Target, bacterial peptidyl-tRNA hydrolase: MDVETHDSTPGVKQVIIVNNALKLPKGKLAAQVAHAAVAAFLEADEPVQRDWLADGMPKIVLKADDEEKLLALEALAQAQAIPAYLVADAGKTVLAEGTITCLGLGPAVEDALDALTGDLKLL

Starting minibinder, 73 residues: DDDEDELESFILILLDILAEFIDNEDEFEAAASFILDAFAEFLRNDGGDFREFRDEFFDEFDDFLDDFDWDDQ

The predicted pose of the binder on its target:
Amino acid sequence: MDVETHDSTPGVKQVIIVNNALKLPKGKLAAQVAHAAVAAFLEADEPVQRDWLADGMPKIVLKADDEEKLLALEALAQAQAIPAYLVADAGKTVLAEGTITCLGLGPAVEDALDALTGDLKLL
Amino acid sequence: DDDEDELESFILILLDILAEFIDNEDEFEAAASFILDAFAEFLRNDGGDFREFRDEFFDEFDDFLDDFDWDDQ
């Protein structure tokens, strides 16, 4: 029997979703992903924050085809009270000001995040 | 000391993310120093508004990382 048969503690994770249409340079991508992760973390309840940190900050970076997908996911996450933070570019690069670059979701219960993001591919 | 706990979490999350993107040891140490210097400055200014600090930090960090040699990462 190699299946965990007990639902003793729900795991938490964070999902960061990048707007893959933008093809961000790696440095910009790193900064935007980090921004989304920190800002979404700050929106989570303290017990969830503590559990996530204690678990080693499990996170997954996914990609979405465009900004519209990120906006839809933010709305769905907010409807479920899942921490969500959209990162927008400040207009200092070739991107237009206010361009949505990525979305941070969670930390939150893994099953809830999987339901929202299970159709997206790893970055 | 709640502000110090949030700053520690901020550092840990940043470093964890950056470890996925930065393979060059010298550039990783430079990024870590940039982060720690920003924290020291924030603490010297008696903390202030952490969300405002976060937003200002990432504006500067974006520019800082642009100078890295990403072709070698």

The site centres on a target helix whose A30, A31, V33, A34, A37, V38, F41 and L42 form a hydrophobic strip. Target K26 and K28 lie at one end, target E46, Q49, R50 and L53 at the other, and target M57 and K59 alongside. The binder meets it mainly through helices 1 and 3. Below, residues belong to the binder unless labelled as the target's, and the parent sequence is the best design so far. All structures and outcomes are computed predictions, not measurements, and real binding may differ.

The design with F21→M, D55→L, F58→M and Q73→I is predicted to be severely damaging. The methionines keep only part of the aromatic contacts, losing target K26 at position 21 and target A34 and V38 at position 58. A backbone hydrogen bond from position 73 to target K26 also goes. Thinner coverage of the strip may be responsible.

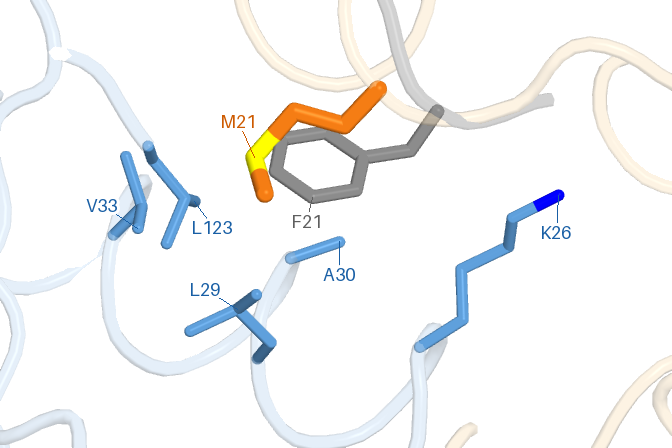
F21→M near target K26, L29, A30 and V33, with the old side chain gray, the new one orange and target residues blue. The close-ups each come from a single predicted structure, whose polar contacts are dashed; the text goes by what most predictions agree on, which may be fewer bonds.

D5→F alone is expected to enhance affinity. The helix 1 aspartate has no lasting contact, whereas phenylalanine lies against target F41, Q49, R50 and L53, probably burying more nonpolar surface. This design becomes the parent sequence.

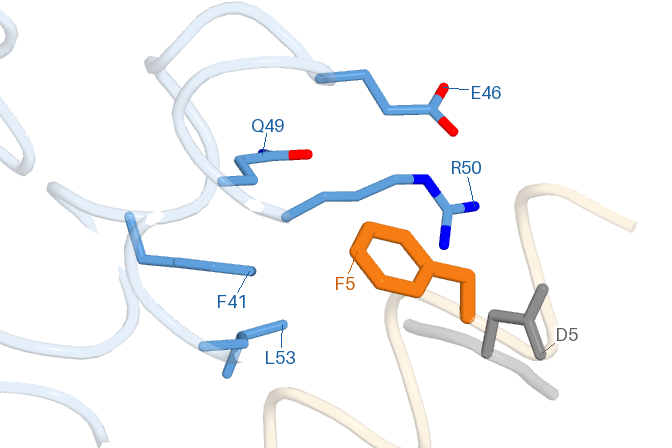
D5→F with target F41, E46, Q49, R50 and L53.

Together, D2→E, F10→W, F21→M and R51→F are expected to reduce affinity sharply. On helix 3, F51 cannot reproduce arginine's salt bridge to target E43 or its hydrogen bond to the backbone of target L42. These losses may outweigh W10's added contact with target L42, although M21 could also fit its unchanged partners less well.

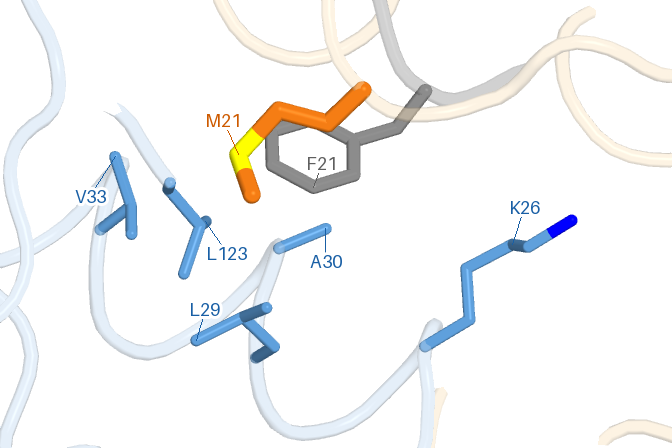
F21→M beside target L29, A30, V33 and L123.

D16→E with D62→G is predicted to be tolerated, without gain, so the parent sequence stays. E16 preserves the salt bridge to target K59. Glycine gives up the one to target K28, but neighbouring D63 takes it over, which may compensate.

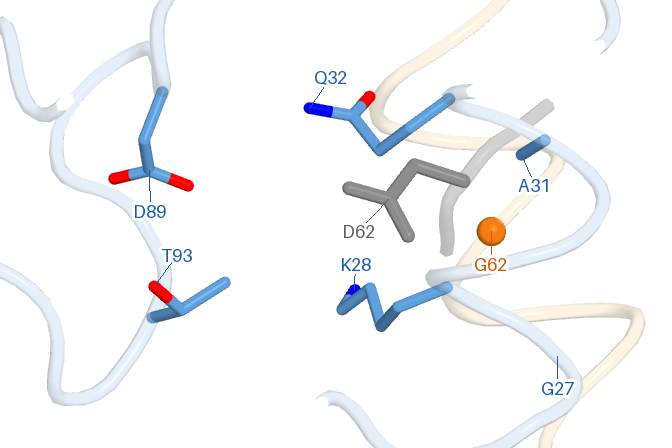
D62→G near target K28, A31, Q32 and D89.

Pairing L12→S with L65→T is predicted to be highly damaging. S12 still meets target M57, but T65 on helix 3 only grazes target G27 and A31, which leucine covers. A short, polar side chain probably suits this flat patch poorly, though the replacement is not tested alone.

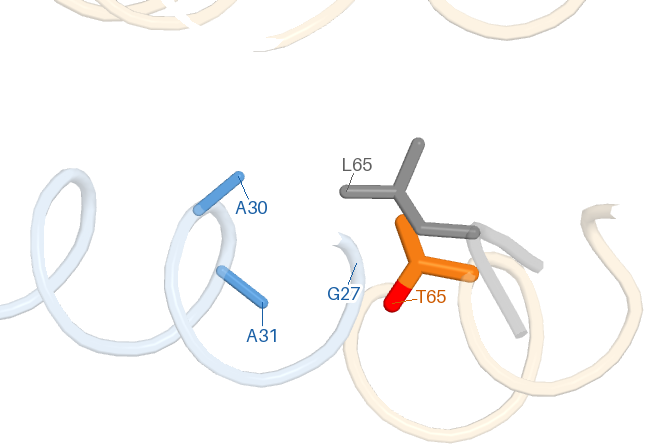
L65→T opposite target G27, A30 and A31.

The combination F5→M, F10→M, F21→R and R51→E is expected to reduce affinity. M5 loses the whole patch around target F41 and L53, and R21 keeps target A30 but leaves target L29 and V33. Charge reversal at position 51 removes the salt bridge to target E43. Any of these could contribute.

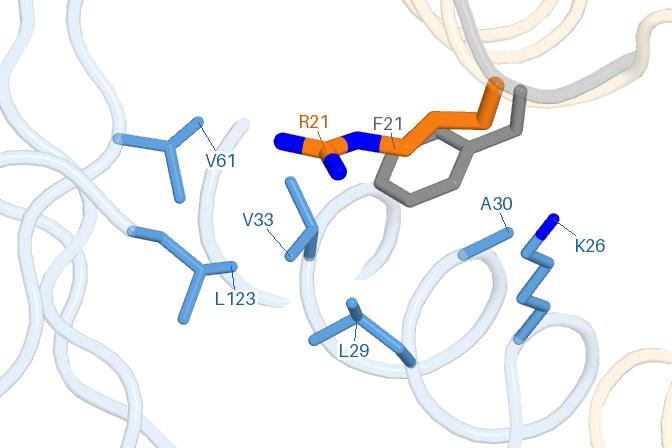
F21→R among target K26, L29, A30 and V33.

D2→L plus Q73→M is predicted to be damaging. L2 removes a like-charge approach to target E46, M73 drops a marginal contact with target K26, and neither engages the target. These small changes do not readily explain the result.

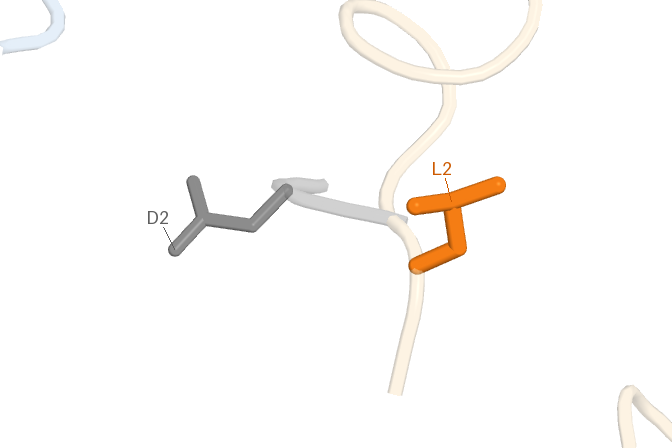
D2→L, with the old binder laid onto the new pose and no target residue near enough to draw.

E6→L, I17→V, R54→L and L65→M are jointly predicted to be advantageous, and all enter the parent sequence. L6 gives target L42 a hydrophobic partner in place of an acid, a plausible but unisolated source of the gain. V17 retains target V33, A34 and K59, and M65 retains target G27 and A31. L54 gives up arginine's contacts with target V38, A39 and Y85.

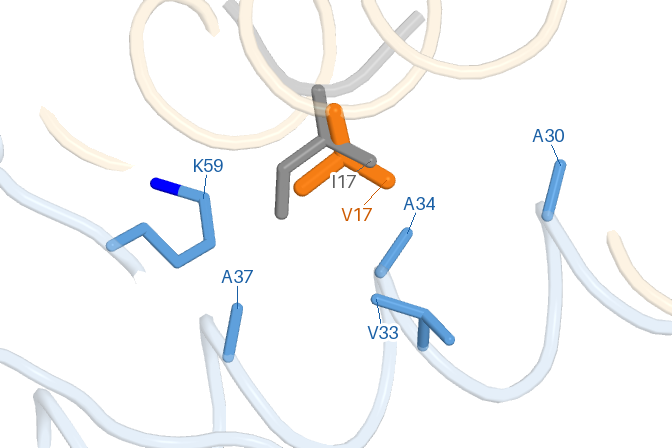
I17→V with target V33, A34, A37 and K59.

A design carrying L12→K, L54→H, D62→N and M65→L is expected to reduce affinity greatly. N62 keeps a hydrogen bond to target Q32 but loses the salt bridge to target K28, which passes to D66. K12 still meets target M57, H54 reaches target L42, and L65 adds target A30. The contacts leave so large a drop unexplained.

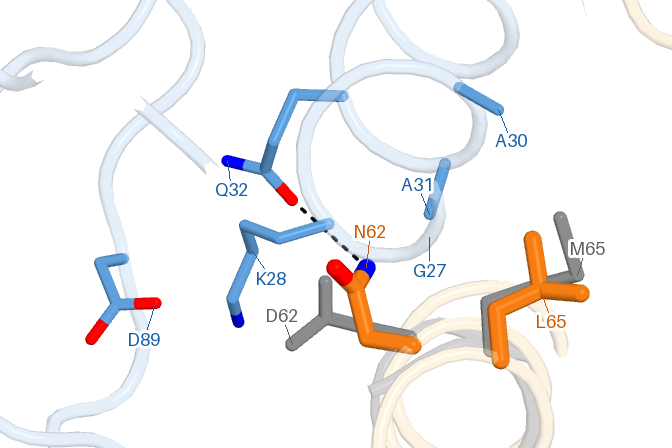
D62→N and M65→L near target G27, K28, A31 and Q32.

Little change in affinity is expected from S9→P, V17→I, E27→D and Q73→H, and none is kept. The larger I17 adds target A37, while P9 loses target F41 and the shorter D27 loses the salt bridge to target K26. Proline usually strains a helix, but no net cost shows here.

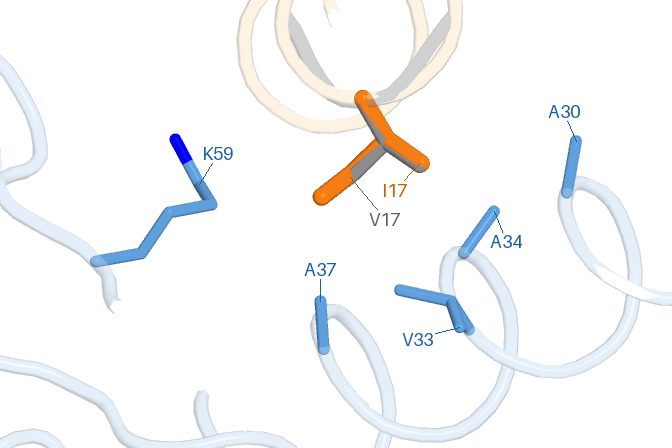
V17→I facing target V33, A34, A37 and K59.

On its own, D62→G is predicted to be tolerated, leaving the parent sequence unchanged. Aspartate's salt bridge to target K28 and hydrogen bond to target Q32 disappear. D59 now pairs with that lysine and inherits the closeness to acidic target D89, suggesting that nearby acids can stand in for each other.

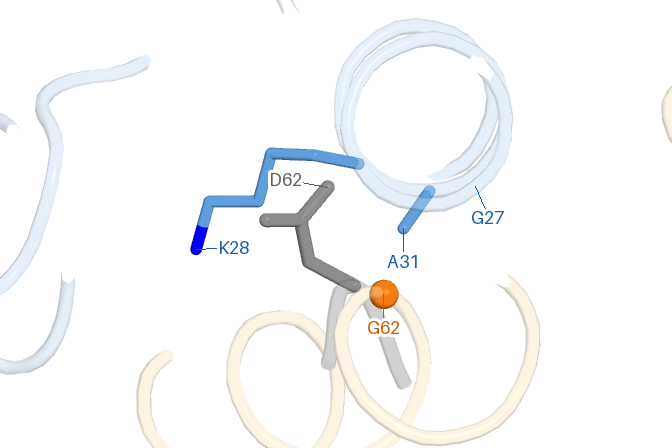
D62→G near target G27, K28 and A31, with the old binder laid onto the new pose.

E20→M with W70→L is expected to leave affinity about level and is not adopted. Unlike the glutamate, M20 on helix 1 reaches target K59 and V61, while the tail loses tryptophan's contact with target K26 and G27. Gain and loss may cancel.

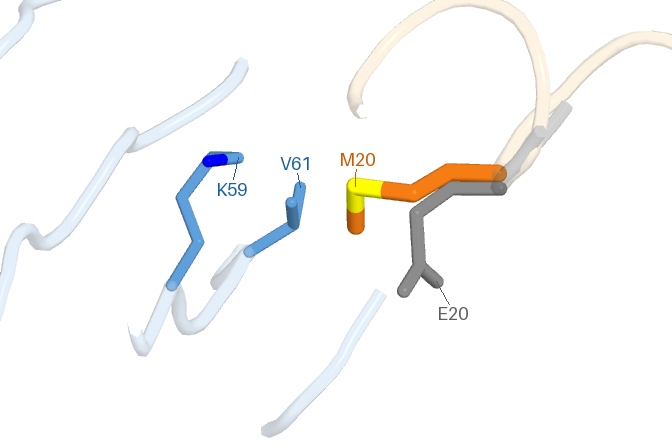
E20→M beside target K59 and V61.

The replacements D1→Y, L18→I, F61→I and D72→Q are predicted to be damaging. I61 only brushes target A31, where phenylalanine rests, and M65 also leaves that alanine. Neutral Q72 loses the salt bridge to target K26. Looser contact at this end of the site is a possible cause.

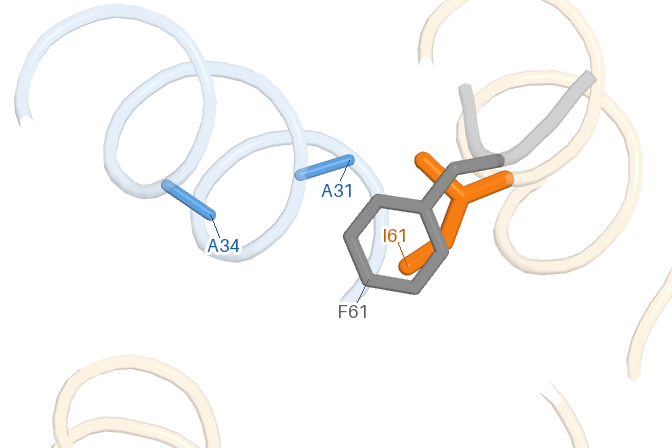
F61→I opposite target A31 and A34.

D2→M and F10→A together are expected to enhance affinity, and both join the parent sequence. M2 lies against target E46, where an aspartate would risk repulsion. A10 gives up most of phenylalanine's contact with target V38, F41 and L42, while F5 regains target Q49. Less bulk may let helix 1 settle better, but the two effects cannot be separated.

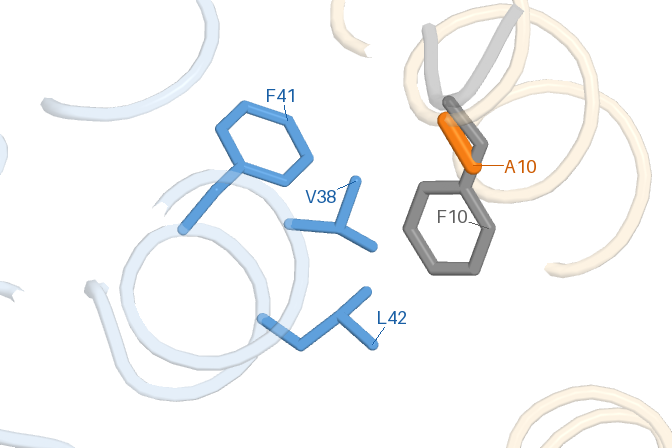
F10→A near target V38, F41 and L42.

L12→R with D66→T is predicted to be tolerated but is not carried forward. Arginine's long chain keeps target M57 and adds target L53, so position 12 seems able to accept a charge. T66 has less contact with target K28 than the aspartate does.

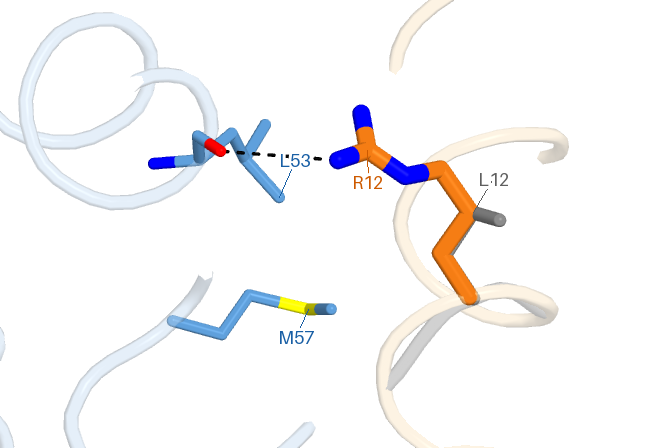
L12→R with target L53 and M57.

Combining A10→K and L14→F is expected to reduce affinity steeply. K10 reaches target L42, and F14 keeps leucine's partners, target A34 and V38. However, M2 loses target E46 and F5 loses target F41 and Q49, as though added bulk levers the start of helix 1 away.

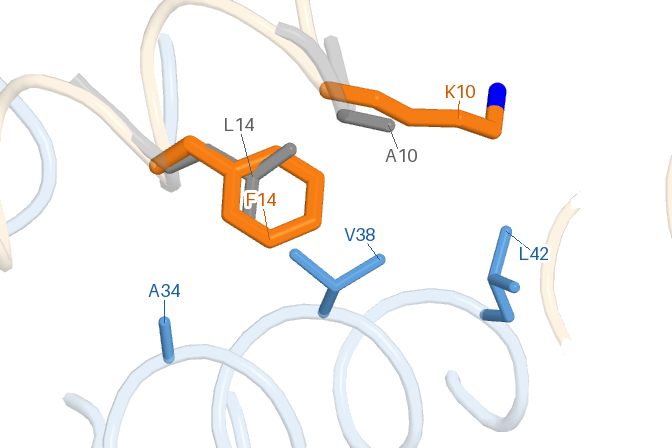
L14→F and A10→K beside target A34, V38 and L42.

Predicted affinity holds about steady with M2→S and D66→S, and the parent sequence stands. The short serines lose contact with target E46 and most contact with target K28, respectively, so neither interaction appears essential.

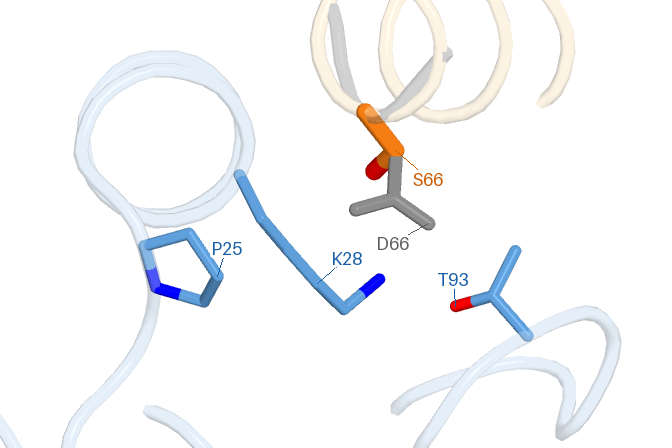
D66→S near target P25, K28 and T93.

L14→I is predicted to be tolerated, with no advantage, and is not kept. Isoleucine meets target A34 and V38 just as leucine does, consistent with their matching size and hydrophobicity.

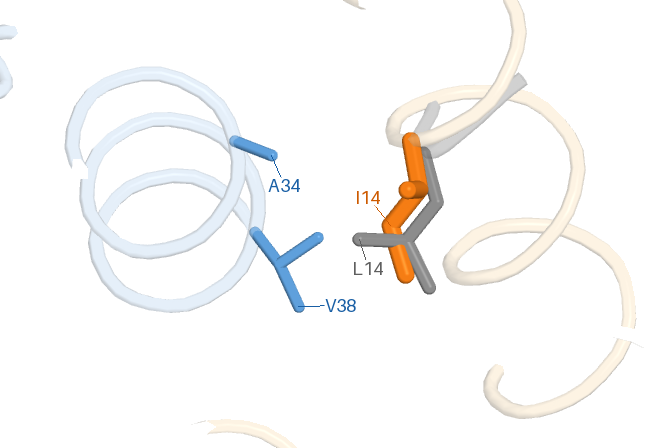
L14→I against target A34 and V38.

The best design carries D2→M, D5→F, E6→L, F10→A, I17→V, R54→L and L65→M, which together are expected to enhance affinity greatly over the start.

Its sequence: DMDEFLLESAILILLDVLAEFIDNEDEFEAAASFILDAFAEFLRNDGGDFREFLDEFFDEFDDFMDDFDWDDQ

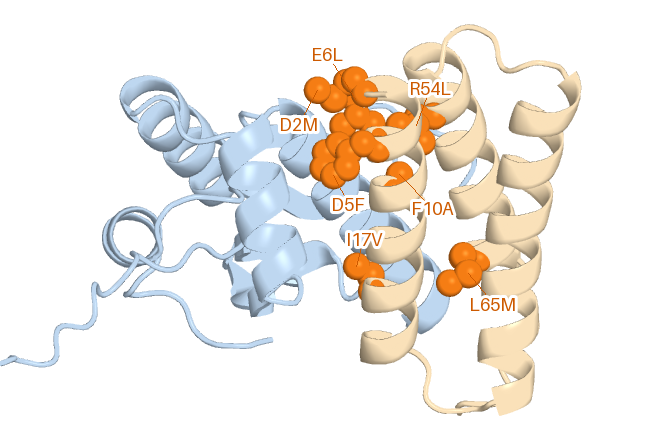
The final complex, with the target pale blue, the binder pale orange and side chains that differ from the start as orange spheres.

The predictions favor a continuous hydrophobic face on helix 1. Phenylalanine at position 5, against target F41 and L53, is the only gain traced to a single replacement. L6, I13, leucine or isoleucine at 14, valine or isoleucine at 17, and F21 continue along the strip, with a small residue accepted at 10. On helix 3, the favored designs keep aromatic F58 and F61 and a long nonpolar residue at 65, covering the target helix from G27 to V38. At the edges, they keep an acid at 16 for target K59 and one near target K28, whose exact position seems flexible.

The predictions argue against adding bulk at 10 and 14 together, giving up the rings at 5, 21, 58 or 61, and placing a short polar residue at 65, although each of these warnings comes from designs with more than one replacement.